Target, a bacterial PIN domain-containing protein: MKLLLDSHVLLWLATDDPKLGPAVRTVIADGSSTVLASIASLWELTIKVGLGKLTLPTGFHRLLVENGLTILAIDVRHIERLDRLPRHHGDPFDRMLIAQAQADGLTLVSADRTIRLYDVPVLWS

Starting design, a 76-residue minibinder: DIEELFANPEGQTDEQVASAIRRLRLFIGRLRRLIREAPPGSEEARRAVRRLRQLQEALGAHQREYRRRQARRRRQ

Computed backbone of the complex, before any changes:
Amino acid sequence: MKLLLDSHVLLWLATDDPKLGPAVRTVIADGSSTVLASIASLWELTIKVGLGKLTLPTGFHRLLVENGLTILAIDVRHIERLDRLPRHHGDPFDRMLIAQAQADGLTLVSADRTIRLYDVPVLWS
Amino acid sequence: DIEELFANPEGQTDEQVASAIRRLRLFIGRLRRLIREAPPGSEEARRAVRRLRQLQEALGAHQREYRRRQARRRRQ
Repeated sequence: MKLLLDSHVLLWLATDDPKLGPAVRTVIADGSSTVLASIASLWELTIKVGLGKLTLPTGFHRLLVENGLTILAIDVRHIERLDRLPRHHGDPFDRMLIAQAQADGLTLVSADRTIRLYDVPVLWS
Repeated sequence: DIEELFANPEGQTDEQVASAIRRLRLFIGRLRRLIREAPPGSEEARRAVRRLRQLQEALGAHQREYRRRQARRRRQ
């Protein structure tokens, strides 16, 4: 199983936030799954910190990379998919995640109901 | 704080110790997957094995402290 975490899930996992429930935590911890975080999510979180909208733990990005989360880069294939994406979602970072998941055959882990309007598998609760 | 995963658990609050245990278990699982997927003998595999050992040691220390605190509470 190949999972792509959205930026909220990534943050909740790293900060041990109870918004990330035990069922989703168990799936993410399962050694049989490939778990990815998009570079777009790391970029989004960094922007929010710079705007004063979010505080991240010291060494957040290093923690994720050094402790076994795989970072998915943006590829031309993802951008080409993004160009064809229906206009249900306005957030450019979430739109990139949807495009990456469609192009690479990934399941999105996200609480966002708008993502369910797209042709992409979504895991939540 | 992320550095708390490797810190001495005796100085942490009960909540911090419990949270560290949950996060250490999760990252240990992720590292085991990475090691399984990496080419044998690669530098990536060697780094992941070293990090896994560090996290396993930290987990053991936190679990021992958690058990010590539970035992103390039962005596009260």

The site combines nonpolar target residues, including Leu13, Ile28, Val35, Leu63 and Leu69, with the acidic Asp16 and Glu66 and accessible backbone around Gly31. The binder lays its second helix across this surface, while its first and third helices supply further contacts.

All structures and outcomes described here come from computational predictions of the interface, and none is measured. Each step makes one or two replacements in the baseline, the best design so far, and is compared with it.

## Step 1: R23K

Consider R23K, which is predicted to worsen binding. In the baseline, Arg23 on the binder's second helix hydrogen-bonds to the backbone of target Ala14 and rests against Asp16. The lysine variant has no reliable modelled pose. Since the charge is conserved, arginine's reach or its broad hydrogen-bonding group probably matters. Arg23 stays.

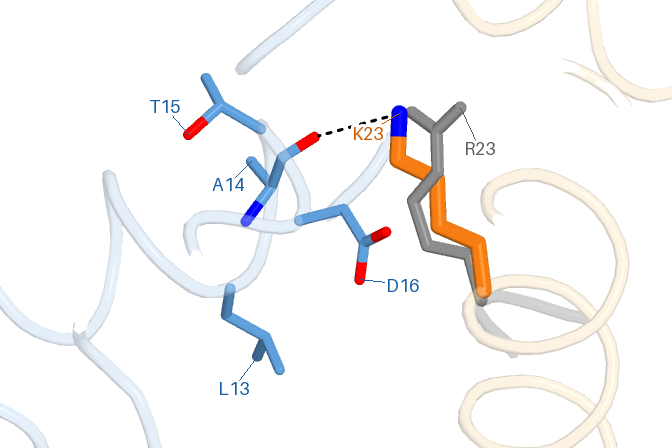
R23K beside target Ala14 and Asp16, with the old side chain in gray, the new one in orange and target residues in blue. These views use one predicted model apiece and draw its polar contacts as dashes; the text goes by what most predictions agree on, which may be fewer bonds.

## Step 2: I2K

Here I2K lowers predicted binding. Ile2, on the binder's first helix, sits against target Pro57, Phe60 and Leu63. The variant cannot be placed with confidence, plausibly because a charged amine is a poor partner for this nonpolar patch. The baseline keeps Ile2.

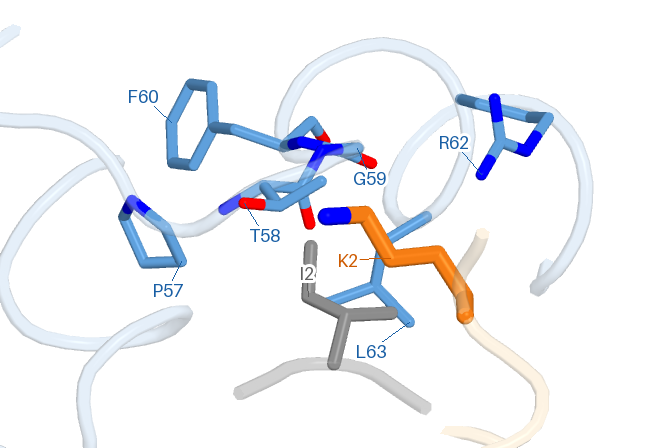
I2K laid onto the baseline pose, near target Pro57, Phe60 and Leu63.

## Step 3: R51F

For R51F, computed affinity declines from the baseline. Arg51, on the binder's third helix, forms a salt bridge with target Glu66. Phenylalanine cannot pair with a carboxylate in this way, which may explain why no dependable pose emerges. Arg51 is retained.

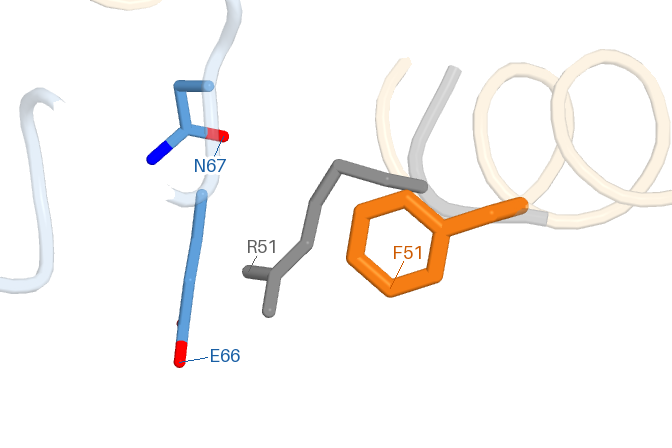
R51F laid onto the baseline pose, beside target Glu66 and Asn67.

## Step 4: F27L

Carrying F27L, the modelled complex appears less stable than the baseline. Phe27, midway along the binder's second helix, contacts target Leu13, Leu63, Asn67 and Leu69. Leucine is also nonpolar, yet the variant's placement is uncertain, suggesting that the size and flat shape of the ring count. Phe27 stays.

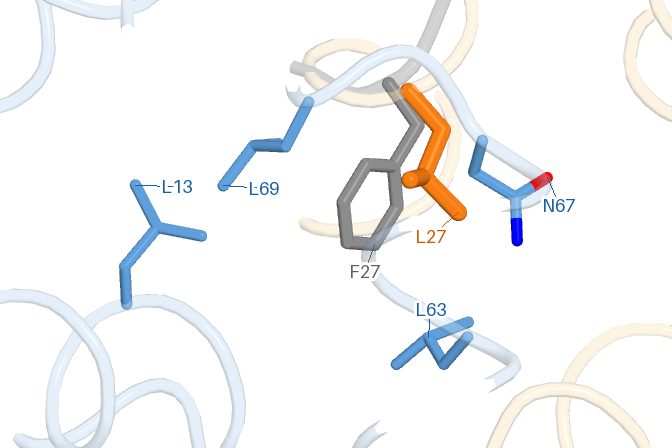
F27L laid onto the baseline pose, among target Leu13, Leu63, Asn67 and Leu69.

## Step 5: L5W and R22Y

The predicted interaction between the target and the L5W, R22Y variant suffers. Binder Leu5, on the first helix, only grazes target Leu63, whereas binder Arg22, on the second, forms a salt bridge with target Asp16. The variant has no convincing pose. Either the added bulk or the lost charge could be responsible, and neither replacement is kept.

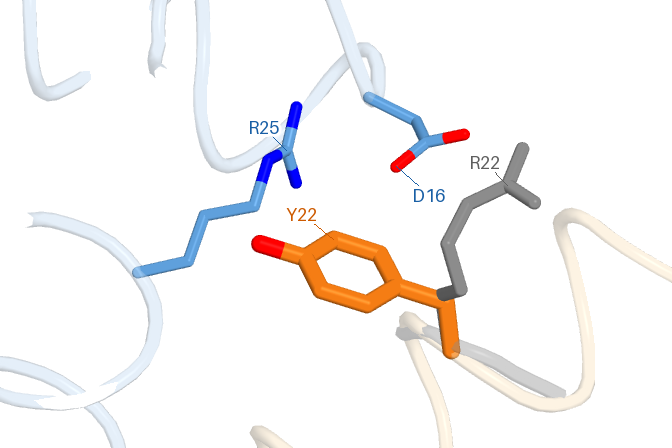
R22Y laid onto the baseline pose, near target Asp16 and Arg25.

## Step 6: L26I and F27I

Swapping in L26I and F27I is expected to leave a weaker binder. Binder Leu26 lies against target Leu13 and Ile28, next to the patch its neighbor covers. Isoleucine branches close to the backbone and may fit these surfaces poorly, but no trustworthy pose shows how, and the two effects cannot be separated. The starting design remains the baseline.

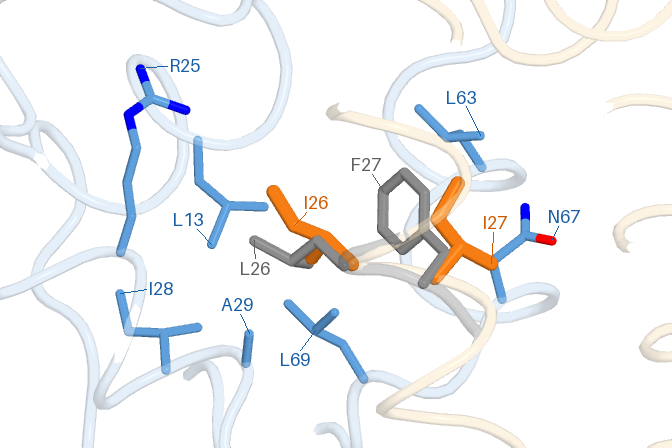
L26I and F27I laid onto the baseline pose, near target Leu13, Ile28, Leu63 and Leu69.

## Step 7: R30Q and L34K

Consider R30Q with L34K, both on the second helix, which together are predicted to improve binding greatly. Binder Arg30 hydrogen-bonds to the backbone of target Ile28, Asp30 and Ser33. Glutamine bonds to the backbone of Ile28, Ser33 and Val35, keeps the packing against Val35 and Gly68, and adds packing against Ile28. Binder Lys34, like the leucine before it, only brushes the target around Gly68.

Elsewhere, binder Leu26 gains contact with target Arg25, and binder Arg33 with target Ser33, although binder Arg22 now approaches the like charge of Arg25. The shorter, neutral glutamine may let the helix settle better, but the gain belongs to the pair. Both replacements enter the baseline.

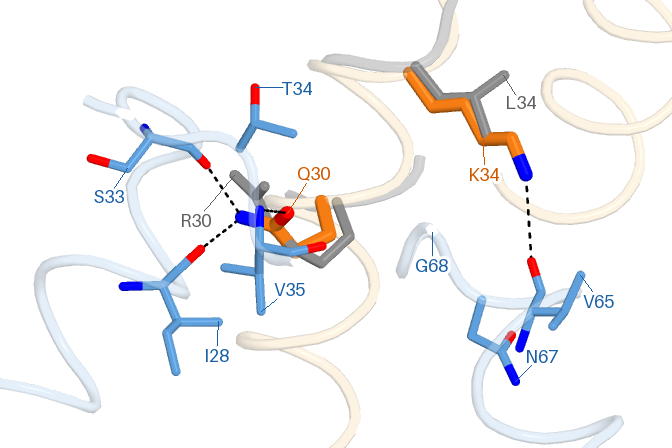
R30Q and L34K with target Ile28, Ser33, Val35, Val65 and Gly68.

## Step 8: E37T

Here E37T raises predicted binding. Glu37, at the end of the binder's second helix, hydrogen-bonds to target Thr34. Threonine makes no lasting contact, but binder Lys34 now rests against target Gly68. These contacts do not fully explain the gain, though they show that a hydrogen bond can be dispensable. Thr37 is carried forward.

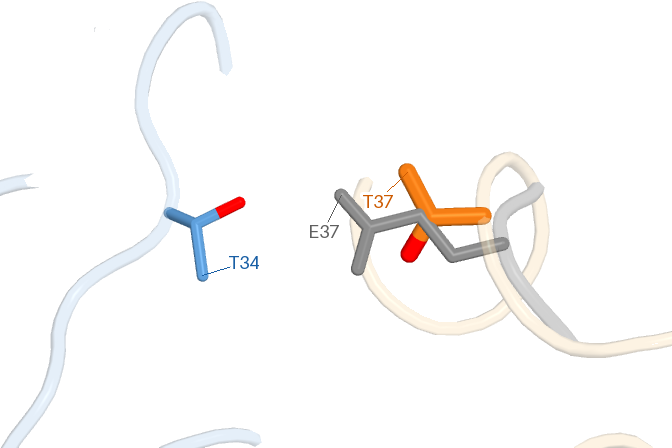
E37T beside target Thr34.

## Step 9: F27W

For F27W, computed affinity falls below the baseline. Binder Phe27 touches target Leu63, Asn67 and Leu69, while tryptophan keeps only Asn67. Binder Leu26 also loses target Arg25 and Ala29, and binder Gln30 loses target Gly68. The larger ring seems to fit poorly and disturb its neighbors, so Phe27 stays.

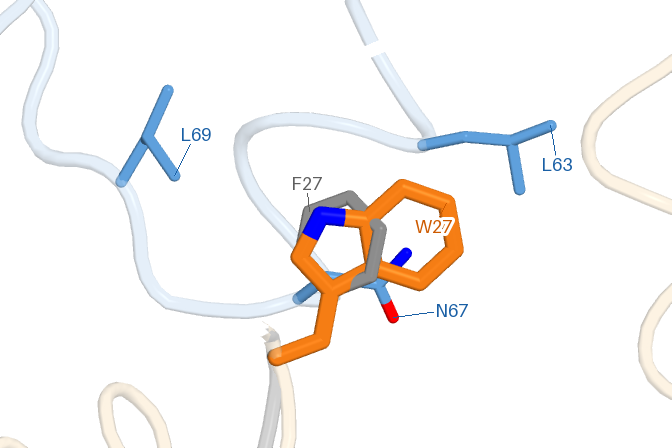
F27W with target Leu63, Asn67 and Leu69.

## Step 10: F27M and R36D

Carrying F27M and R36D, the modelled complex appears far less stable than the baseline. Methionine replaces the binder's ring with a flexible chain. Aspartate reverses the charge of binder Arg36, which hydrogen-bonds to the backbone of target Gly31. No reliable pose results, and either loss may contribute. Both replacements are dropped.

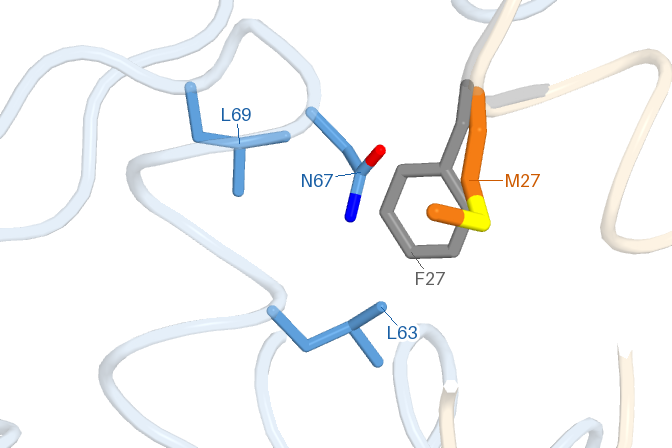
F27M laid onto the baseline pose, near target Leu63, Asn67 and Leu69.

## Step 11: F27H

The predicted interaction between the target and the F27H variant suffers greatly. Histidine keeps a flat ring, but a smaller and more polar one, and the variant cannot be positioned with confidence. Target Leu63 and Leu69 probably favor a nonpolar partner as well as a matching shape. The baseline is unchanged.

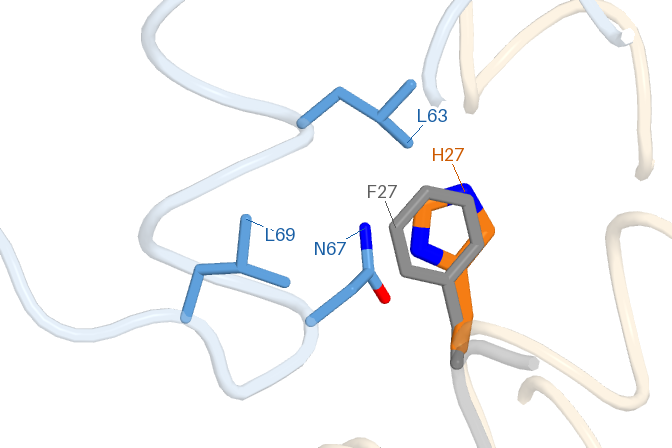
F27H laid onto the baseline pose, beside target Leu63, Asn67 and Leu69.

## Step 12: F27T and R33Q

Swapping in F27T and R33Q is expected to leave a much weaker binder. In the baseline, binder Arg33 lies along target Gly31, Ser32 and Ser33, hydrogen-bonding to the Ser32 backbone and to Thr34. The variant adopts a different pose in which neither new residue holds a steady contact. Shortening two anchoring side chains may release the helix, though their shares are unknown. Neither replacement is kept.

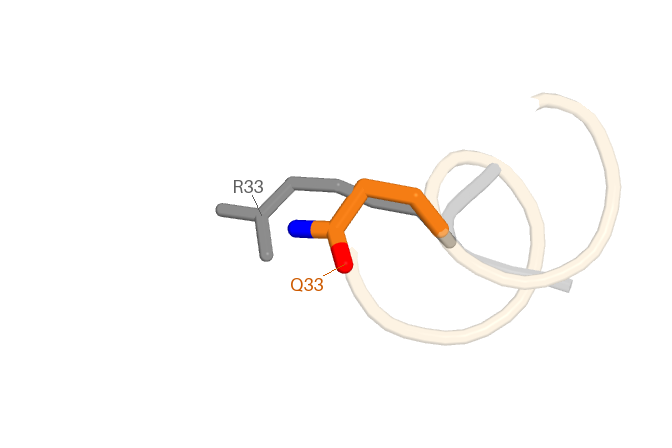
R33Q with the old binder laid onto the new pose, where no target residue is close enough to be drawn.

## Step 13: I2L and L26E

Consider I2L with L26E, which together are predicted to worsen binding sharply. The first reshapes the side chain facing target Pro57, Phe60 and Leu63. The second puts a carboxylate where leucine meets target Leu13, Arg25, Ile28 and Ala29. Burying that charge is a plausible cost, but the variant has no dependable pose and I2L may also contribute. The baseline stands.

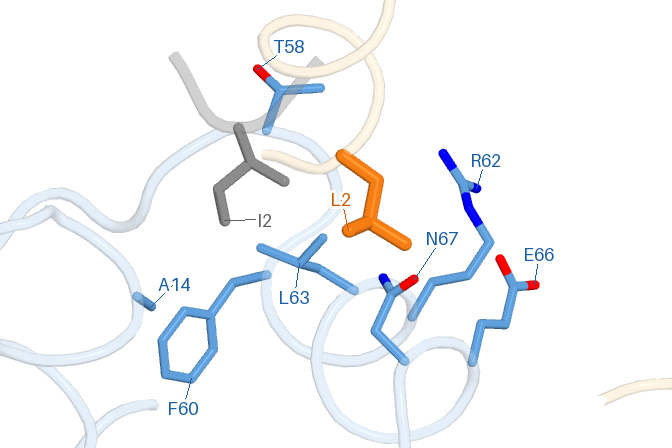
I2L laid onto the baseline pose, near target Phe60, Arg62 and Leu63.

## Step 14: L26E and Q30R

Here L26E with Q30R lowers predicted binding greatly. Glutamate again replaces a well-packed binder leucine, while arginine displaces the glutamine that bonds to the target backbone at Ile28, Ser33 and Val35. The resulting pose is uncertain. A second large decline casts suspicion on L26E, although it is never tested alone. Both replacements are discarded.

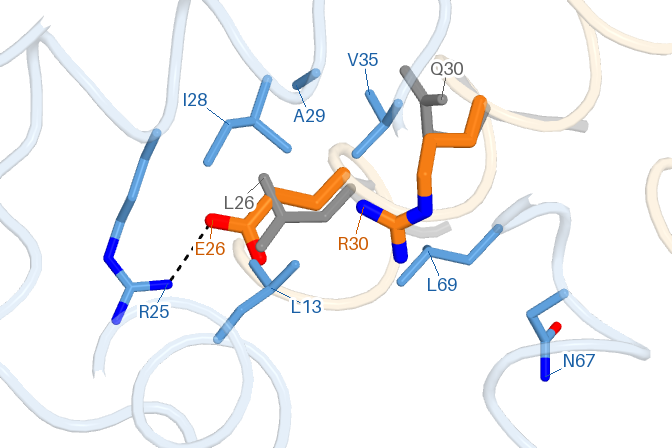
Q30R and L26E with target Leu13, Arg25, Ile28, Ala29 and Val35.

## Step 15: Q30M

For Q30M, computed affinity improves over the baseline. Methionine gives up glutamine's backbone hydrogen bonds, keeps the packing against target Ile28, Val35 and Gly68, and reaches Leu13 and Leu69 as well. Binder Lys34 gains a hydrogen bond to the backbone of target Leu69, while binder Phe27 loses contact with that residue. A flexible nonpolar chain apparently gains more from this hydrophobic cluster than a polar one gains from the nearby backbone. Met30 joins the baseline.

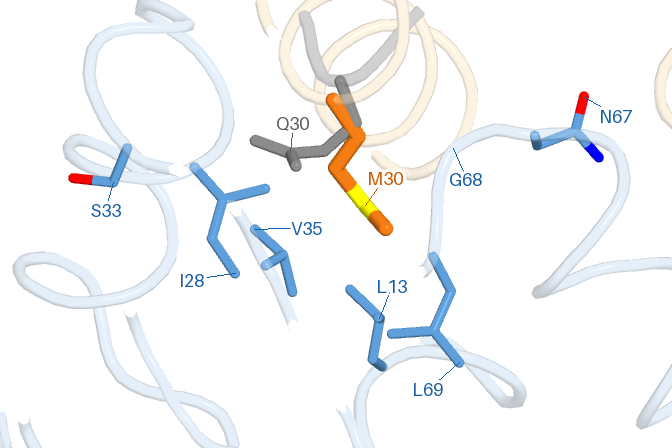
Q30M among target Leu13, Ile28, Val35, Gly68 and Leu69.

## Step 16: M30F

Carrying M30F, the modelled complex appears much less stable than the baseline. Phenylalanine retains most of methionine's partners but misses target Leu13. Binder Arg22 loses its packing against target Asp16, and binder Leu26 its contact with target Arg25. The rigid ring probably cannot adapt to the space and shifts the helix. Met30 stays.

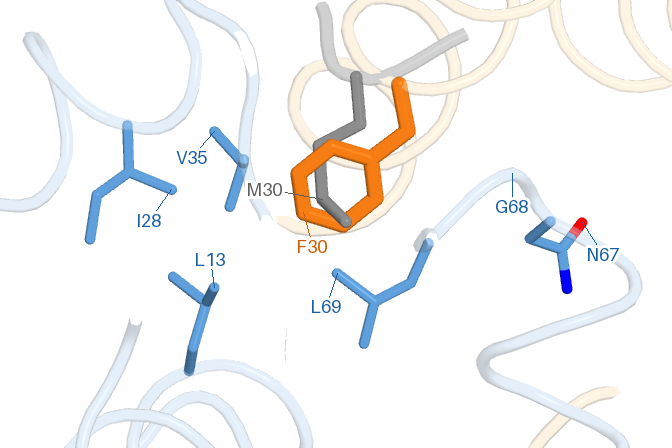
M30F with target Leu13, Ile28, Val35, Gly68 and Leu69.

## Step 17: F27I and L31D

The predicted interaction between the target and the F27I, L31D variant suffers severely. In this baseline, binder Phe27 contacts target Leu63, Leu64 and Asn67, and binder Leu31, one turn along, covers target Asn67 and Gly68. The variant has no convincing pose. Losing the ring and introducing a charge could each spoil this packing, and neither replacement is retained.

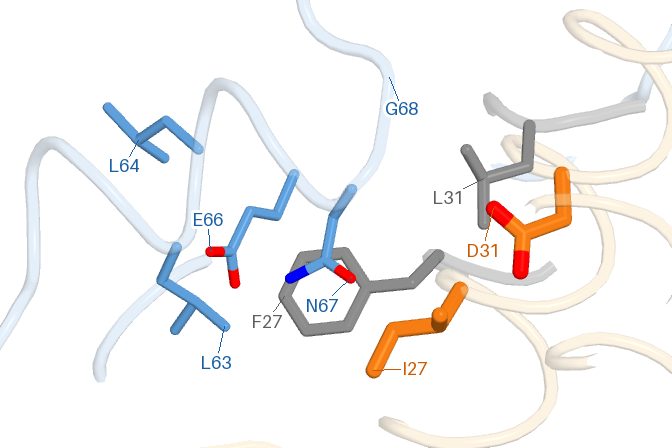
F27I and L31D with target Leu63, Leu64, Asn67 and Gly68.

## Step 18: M30R

Swapping in M30R is expected to leave a far weaker binder. Arginine recovers its original hydrogen bonds to the backbone of target Ile28, Asp30 and Ser33, but lacks methionine's contacts with Leu13 and Leu69. Binder Leu26 and Arg33 also lose packing against target Arg25 and Ser32, respectively. The hydrogen bonds seem not to repay the cost of a long, charged side chain in this nonpolar cluster. Met30 is retained.

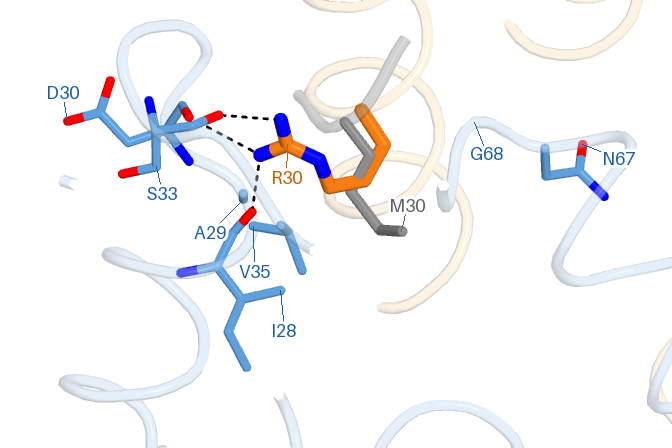
M30R with target Ile28, Asp30, Ser33, Val35 and Gly68.

## The final design and the target's preferences

The best design is the one from step 15. It carries R30M, L34K and E37T relative to the start and is predicted to bind far better.

Final sequence: DIEELFANPEGQTDEQVASAIRRLRLFIGMLRRKIRTAPPGSEEARRAVRRLRQLQEALGAHQREYRRRQARRRRQ

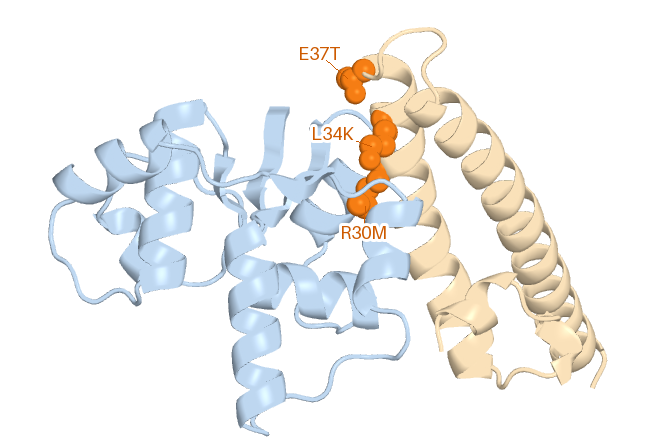
The final complex, with the target in pale blue, the binder in pale orange and the side chains that differ from the start as orange spheres.

The predictions favor a nonpolar center on the binder's second helix, formed by Leu26, Phe27, Met30 and Leu31. At position 27, phenylalanine outperforms leucine, tryptophan and histidine. At position 30, a flexible, uncharged side chain does best, with methionine reaching target Leu13 and Leu69. Support for the leucines at 26 and 31 is less direct, since they change only in paired replacements.

Around this center, the predictions favor binder Ile2 against target Leu63, binder Arg23 beside target Asp16, and binder Arg51 paired with target Glu66. The best design also keeps Ser19 and Arg22 bonded to target Asp16, and Arg33 and Arg36 along the target's Gly31 loop, though none of these is varied alone. Binder Lys34 reaches the backbone of target Leu69, and threonine is preferred to glutamate at position 37.

The predictions argue against placing charge in the nonpolar center, forcing bulkier rings into positions 27 and 30, removing the flanking arginines, and trading well-fitted packing at position 30 for hydrogen bonds.